The site on the MoaF-like domain-containing protein posed a problem of mixed chemistry. Its strands and adjoining loops set leucine, valine and tryptophan among glutamates and arginines, so an antibody had to cover nonpolar surface while accommodating charges of both signs.

Target sequence: MTAPLPGFAGHTYLFQVDNGAAFRNAYSADGTRLRWEGLGESAGQWDDVALHVAEVGPQLYFVSWTESSGLTVSHVMDLAKLTVRAFWTYEGEGGRVGELHTGTLEQVV

Starting antibody Fv: VH: QVELVQSGAEVKKPGESLKISCKGSGYTSDFYKIGWVRQAPGKGLEWMGEILLDKSIIEYSPSFQGQVTISADKSISTAYLQWSSLKASDTAMYYCARTSLEVFDDVYWGQGTLVTVSS VL: DIALTQPASVSGSPGQSITISCTGTSSDDKDFDFVSWYQQHPGKAPKLMIYEVSKRPSGVSNRFSGSKSGNTASLTISGLQAEDEADYYCSSGAFFRIIGVFGGGTKLTVL

Backbone model:
Amino acid sequence: MTAPLPGFAGHTYLFQVDNGAAFRNAYSADGTRLRWEGLGESAGQWDDVALHVAEVGPQLYFVSWTESSGLTVSHVMDLAKLTVRAFWTYEGEGGRVGELHTGTLEQVV
Amino acid sequence: QVELVQSGAEVKKPGESLKISCKGSGYTSDFYKIGWVRQAPGKGLEWMGEILLDKSIIEYSPSFQGQVTISADKSISTAYLQWSSLKASDTAMYYCARTSLEVFDDVYWGQGTLVTVSS
Amino acid sequence: DIALTQPASVSGSPGQSITISCTGTSSDDKDFDFVSWYQQHPGKAPKLMIYEVSKRPSGVSNRFSGSKSGNTASLTISGLQAEDEADYYCSSGAFFRIIGVFGGGTKLTVL
Repeated sequence: MTAPLPGFAGHTYLFQVDNGAAFRNAYSADGTRLRWEGLGESAGQWDDVALHVAEVGPQLYFVSWTESSGLTVSHVMDLAKLTVRAFWTYEGEGGRVGELHTGTLEQVV
Repeated sequence: QVELVQSGAEVKKPGESLKISCKGSGYTSDFYKIGWVRQAPGKGLEWMGEILLDKSIIEYSPSFQGQVTISADKSISTAYLQWSSLKASDTAMYYCARTSLEVFDDVYWGQGTLVTVSS
Repeated sequence: DIALTQPASVSGSPGQSITISCTGTSSDDKDFDFVSWYQQHPGKAPKLMIYEVSKRPSGVSNRFSGSKSGNTASLTISGLQAEDEADYYCSSGAFFRIIGVFGGGTKLTVL
């Protein structure tokens, strides 16, 4: 038996982050890839990434990826509550930076 | 049938303010953008920016950042383009265009609003 | 931020094929992944002819085709007809066929 697809597979979401950033996240049909793009002040930023996914509860996923820029993102996506906890890591002026953000998601397709 | 109707032509003097509108009808989705495109007389098309109407998420072209204000009133499906102080170089045709976050090849244009700024 | 360069004009005779180029100034091909082409007749709003580099909207003739190589996109019109005489603009954005930065436009004359 094959494992069921993640609940986000094949769907597109509007993410709104607590720092005011917004993103369009389009997940591949098999749930293994994400194309994201920034909206508003984040416009012009985008990437297409391979996902590392673990289901950690009903409709609750730990989703992580690395970007071509060197940014690393981990999400706890809660599809029941339509919330995300996001941990971003990147190279800052004083070394590696880690930021914890919260956000919401809304399915658009 | 999707339709975009823009406000009428404007004749203004330098330094005056102006707000023009683009009202959509015929198909409503929660997730569409209204973009603004300028065309000076005899010149090409210039993208000015856009708004995701339902959420008022705005992107400006770098060339127009700080030069205009884009806004919307989602309750009447209307987007706006606004100047606080017009210049003679703002004389142009202004188009609005609707695009979708979800549907490819779905672009609808308004009829244009001619803005003339002269002394 | 990307700038798009097009020739100011091109010309051709009925029945010929012509190609209009659109060259981006960025070395990052990522910004040039979603090129669209617009046709504009005098006094009218633009019409989408090509999106996502090479796709045609419903109702657009298969005489119109698009391609890309590196930072240069091309619109090819085969079997040129009198009604093809118009201004043509490329546009680039981060989304599929969204409206973004425009090229300077190319006037096509059919002789």

Residues were numbered sequentially along each chain, not by an antibody convention. All structures and effects on binding were computed, and none was measured. Each variant was compared with the parent sequence, meaning the best design up to that point.

The first replacement, heavy-chain F31N in CDR-H1, removed a ring that lay against target L14, E106 and V108. It was predicted to be strongly deleterious. No reliable bound structure emerged, but the small, polar asparagine probably could not cover this largely nonpolar patch.

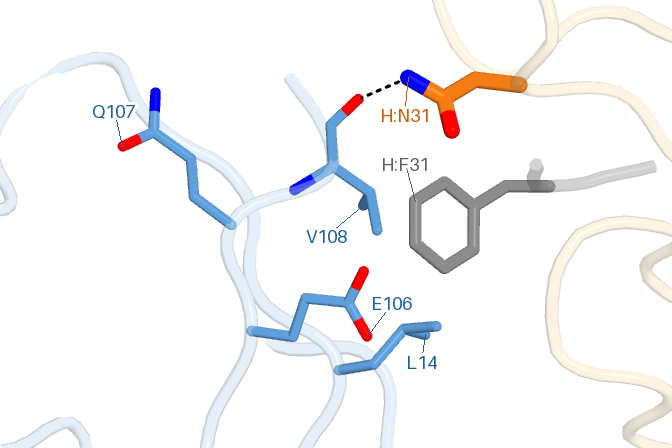
Heavy-chain F31N is shown with the old side chain in gray, the new one in orange, and target L14, E106, Q107 and V108 in blue. Throughout, dashed lines are the polar contacts of just the one model drawn; the discussion ignores those that don't recur across predictions.

Light-chain F95N altered a CDR-L3 residue that rested on target E37. The variant was predicted to bind far more weakly. Its placement was uncertain, though a plausible cost was the loss of a broad ring against the glutamate's carbon atoms.

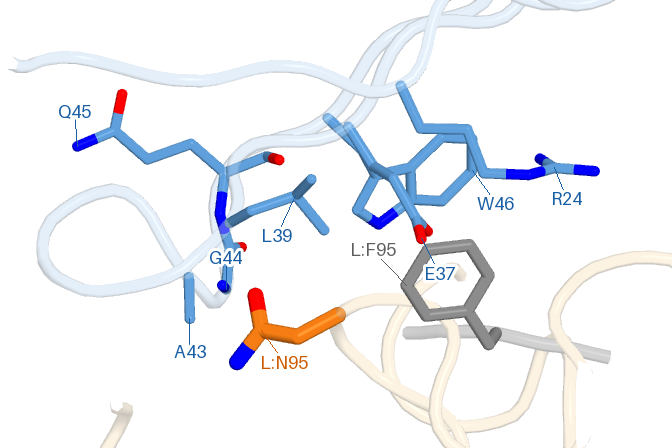
Light-chain F95N is overlaid on the parent's pose, near target R24, E37, L39 and W46.

In CDR-L1, light-chain K30E reversed the charge of a lysine that leaned on target W46, hydrogen-bonded to its backbone and formed a salt bridge with target D47. The prediction was severely damaging. New contacts could not be assigned, but repulsion from target D47 offered a likely explanation.

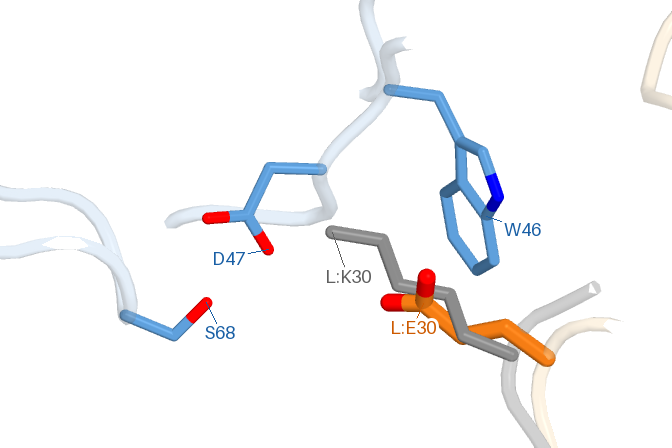
Light-chain K30E is overlaid on the parent's pose, beside target W46, D47 and S68.

Light-chain D33I, in the same loop, replaced an aspartate that only grazed target W46. Much weaker binding was predicted, with no dependable arrangement of the complex. So slight an original contact did not explain the result; the aspartate may have supported the shape of its loop.

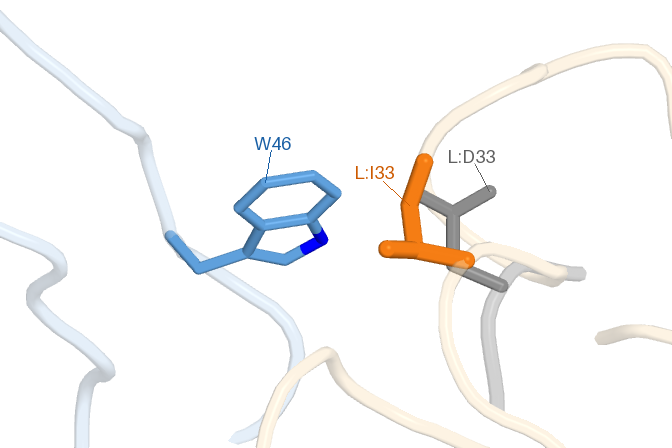
Light-chain D33I is shown beside target W46.

Heavy-chain I57N exchanged a CDR-H2 isoleucine, seated against target L39, for a polar residue of similar size. This was predicted to be highly deleterious. The binding geometry was unresolved, but an amide would presumably pay to shed water beside a leucine side chain that offered no hydrogen bond in return.

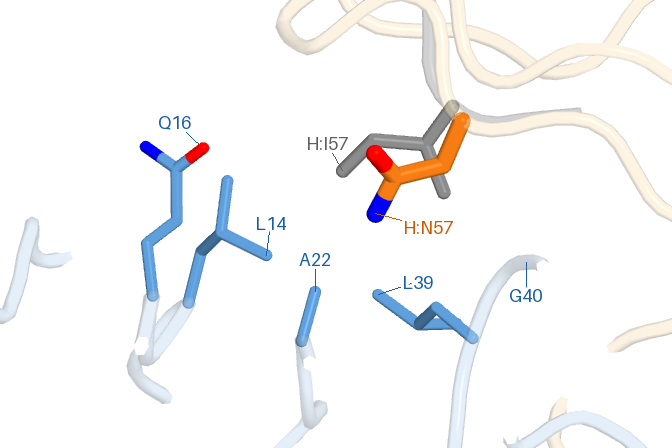
Heavy-chain I57N is superimposed on the parent's pose, with target L14, Q16, A22, L39 and G40.

Heavy-chain E102W put tryptophan in CDR-H3 where glutamate had touched target V109. The variant was expected to bind much more weakly, and it could not be placed with confidence. The rigid indole may have been too bulky for a space that accommodated a flexible, polar side chain.

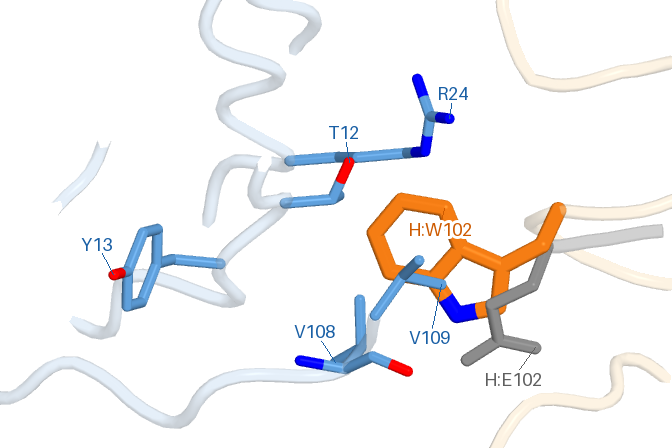
Heavy-chain E102W is laid onto the parent's pose, near target R24, V108 and V109.

Heavy-chain K33F replaced a CDR-H1 lysine that made only glancing contact with target L39. It was predicted to be beneficial and was carried forward. The phenylalanine likewise only brushed L39, while light-chain F96 gained a backbone hydrogen bond to target E37. The benefit may therefore have been indirect, with the removal of a charge near the leucine letting neighboring loops settle.

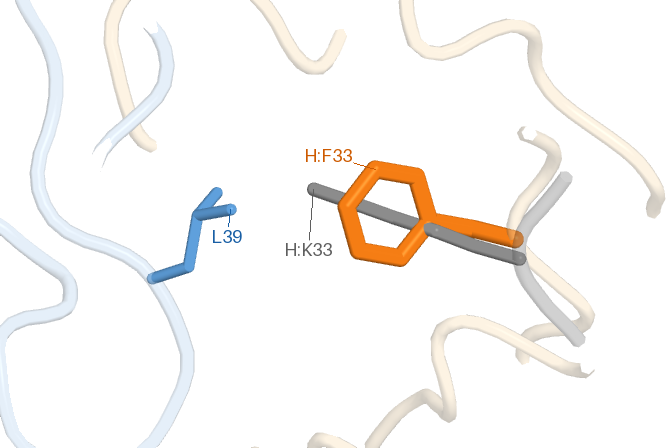
Heavy-chain K33F is shown next to target L39.

Heavy-chain L101K changed a CDR-H3 leucine that nestled among target R24, L39 and V108 and made a backbone hydrogen bond to R24. A large loss of affinity was predicted. No trustworthy complex resulted, but lysine would probably have brought a positive charge into a nonpolar niche beside an arginine.

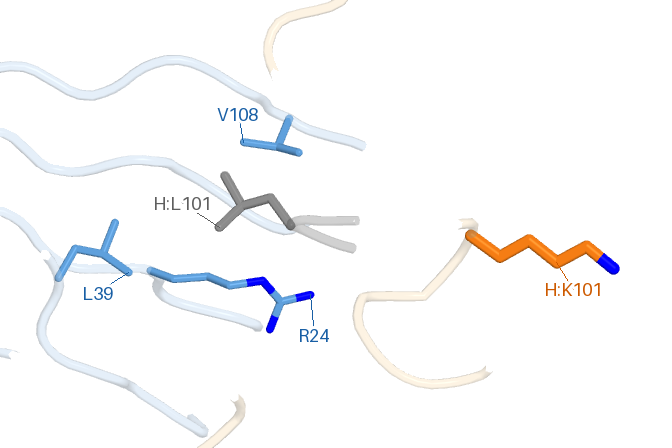
Heavy-chain L101K is overlaid on the parent's pose, among target R24, L39 and V108.

Heavy-chain D30K reversed the charge of a CDR-H1 aspartate that had no persistent contact with the target. The variant was predicted to bind far more tightly and became the parent sequence. The lysine formed a salt bridge with target E106, and heavy-chain V103 came against target V109. Turning a possible repulsion between acids into an attraction was the likely source of the gain.

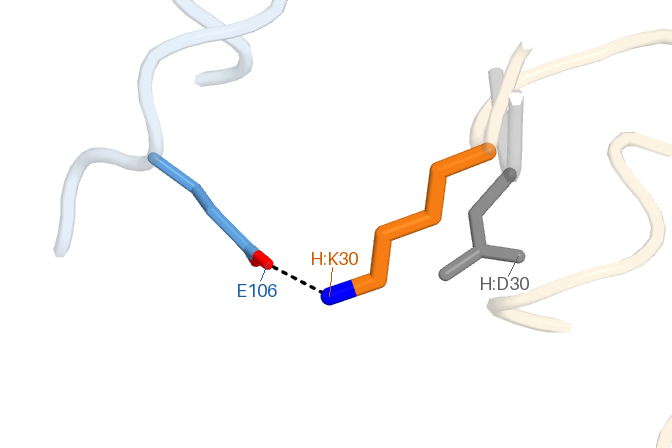
Heavy-chain D30K is shown with target E106.

Light-chain F95W enlarged a ring that by then contacted target R35, E37 and W46. The replacement was predicted to be deleterious, so phenylalanine stayed. Tryptophan kept target R35 and W46 but traded E37 for D48. Elsewhere, heavy-chain L101 reached target V108 and light-chain F96 reached target A26 and R35, while heavy-chain E59 left target G40. Taken with the asparagine variant, this suggested that phenylalanine's fit against E37 mattered more than added contact.

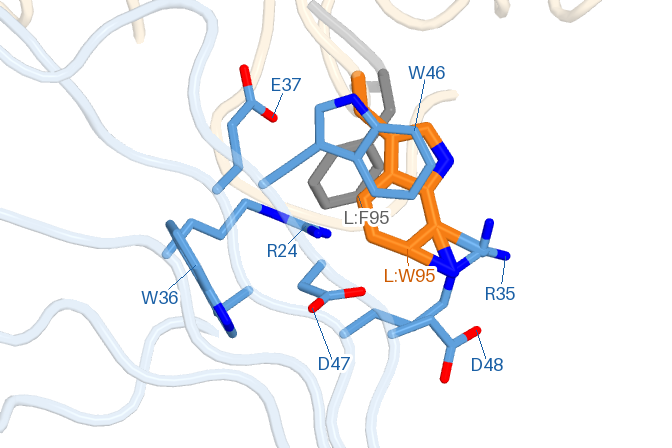
Light-chain F95W is shown amid target residues including R35, E37, W46 and D48.

In CDR-H2, heavy-chain K55H replaced a lysine that ran along target L14 and Q16 and formed a salt bridge with target E106. It was predicted to be advantageous and joined heavy-chain K33F and D30K in the parent sequence. Histidine kept the L14 contact and hydrogen-bonded to E106. Heavy-chain L101 gained contact with target V108, although heavy-chain E102 lost a backbone hydrogen bond to target R24 and heavy-chain V103 left target V109. With heavy-chain K30 already paired to E106, a compact hydrogen-bonding ring may have suited the glutamate better than another positive charge.

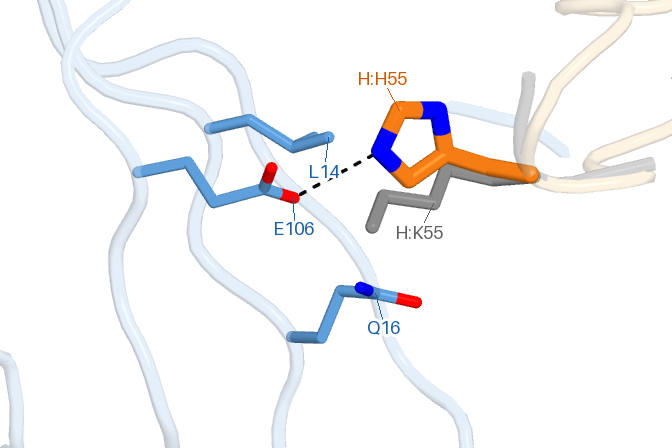
Heavy-chain K55H is shown with target L14, Q16 and E106.

Light-chain K30F substituted a ring for a lysine whose steady contact, in this parent, was limited to target W46. The effect was predicted to be neutral, and lysine was retained. Phenylalanine made no lasting target contact. The lysine thus seemed dispensable in this background, suggesting that the earlier glutamate had suffered mainly from its negative charge.

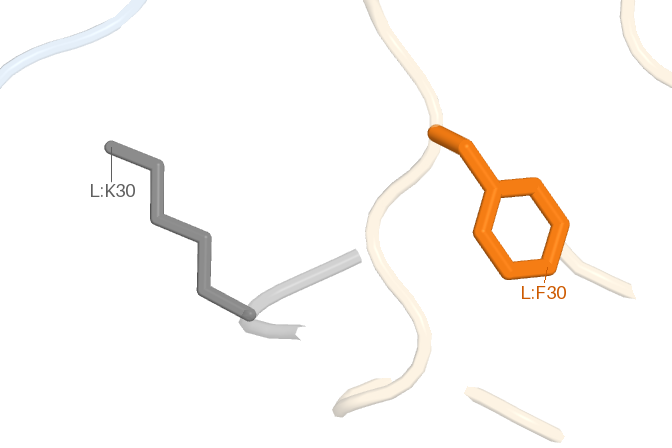
Light-chain K30F is shown with the parent laid onto the variant's pose and no target residue close enough to draw.

Heavy-chain F31L put an aliphatic side chain in place of the ring that now covered target E106 and V108. Binding was predicted to be much weaker. Leucine held V108 but not E106, and the salt bridge from heavy-chain K30 to E106 disappeared. The ring may have helped to position that charge pair.

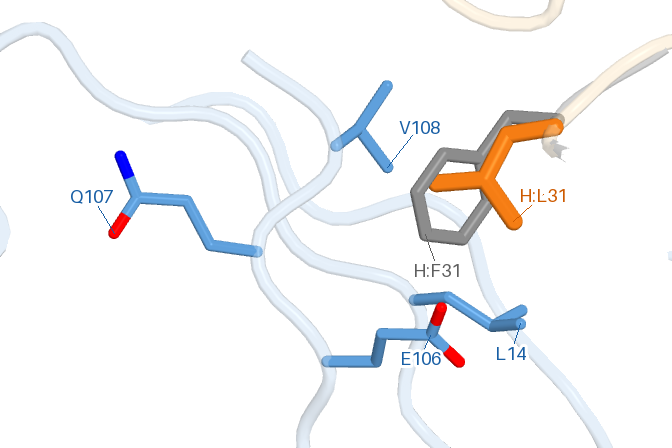
Heavy-chain F31L is shown near target L14, E106, Q107 and V108.

Light-chain A94G removed the methyl group of a CDR-L3 alanine that abutted target E37. It was predicted to be tolerated, with essentially no change, and was not carried forward. Glycine scarcely reached E37, so this small contact probably contributed little.

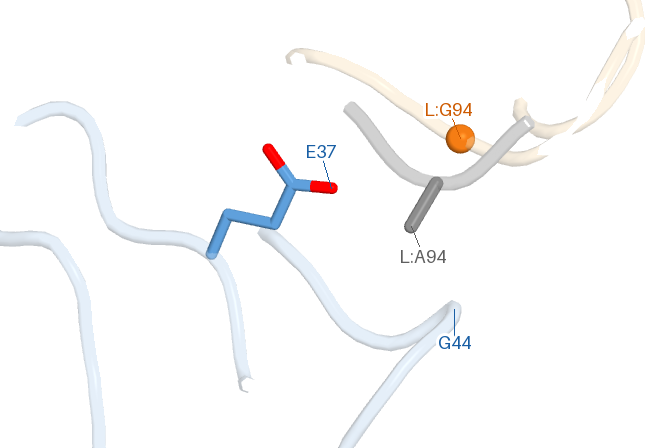
Light-chain A94G is shown beside target E37 and G44.

Heavy-chain F31I introduced a beta-branched side chain where phenylalanine lay on target E106 and V108. It was predicted to be strongly damaging. Isoleucine kept both contacts and heavy-chain L52 gained one with target L14, but the salt bridge between heavy-chain K30 and target E106 was again lost. Heavy-chain L101 and E102 also parted from target L39 and V109, respectively. Together, the replacements at this position pointed to a need for the flat ring, since hydrophobicity alone did not substitute for it.

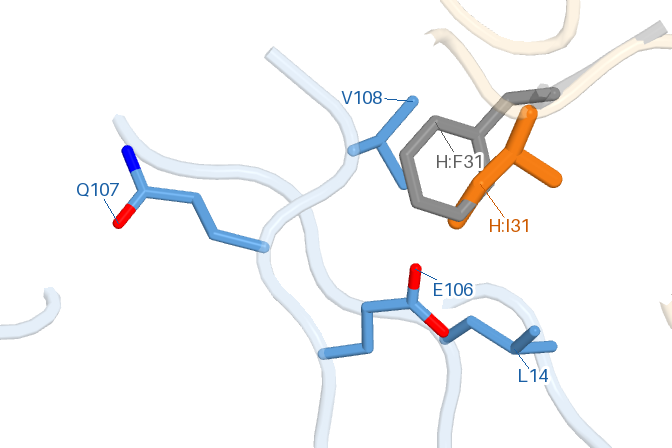
Heavy-chain F31I is shown with target L14, E106, Q107 and V108.

The highest-ranked design carried heavy-chain D30K, K33F and K55H. It was predicted to bind far more tightly than the starting antibody, and its interface was modelled with confidence.

Final antibody Fv: VH: QVELVQSGAEVKKPGESLKISCKGSGYTSKFYFIGWVRQAPGKGLEWMGEILLDHSIIEYSPSFQGQVTISADKSISTAYLQWSSLKASDTAMYYCARTSLEVFDDVYWGQGTLVTVSS VL: DIALTQPASVSGSPGQSITISCTGTSSDDKDFDFVSWYQQHPGKAPKLMIYEVSKRPSGVSNRFSGSKSGNTASLTISGLQAEDEADYYCSSGAFFRIIGVFGGGTKLTVL

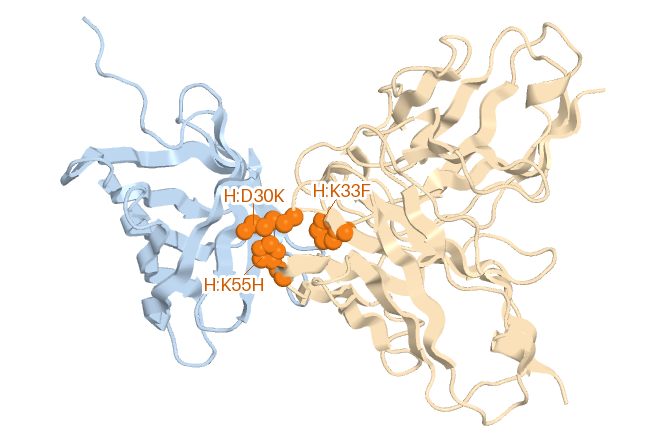
The whole final complex is shown with the target in pale blue, the antibody in pale orange, and side chains that differ from the start as orange spheres.

Overall, the predictions favored surrounding target E106 with complementary chemistry: a positive charge at heavy-chain 30, phenylalanine at heavy-chain 31 extending to target V108, and a hydrogen-bonding histidine at heavy-chain 55 that also covered target L14. Around target L39 they favored nonpolar side chains, namely heavy-chain F33, I57 and L101. Against target R35 and E37, light-chain 95 did best as phenylalanine, whereas light-chain 94 tolerated glycine and light-chain 30 tolerated phenylalanine. The predictions argued against an acid at position 30 of either chain, polar or aliphatic substitutes for heavy-chain F31, asparagine at heavy-chain 57 or light-chain 95, lysine at heavy-chain 101, and isoleucine in place of light-chain D33. They also disfavored the added bulk of tryptophan at heavy-chain 102 and light-chain 95.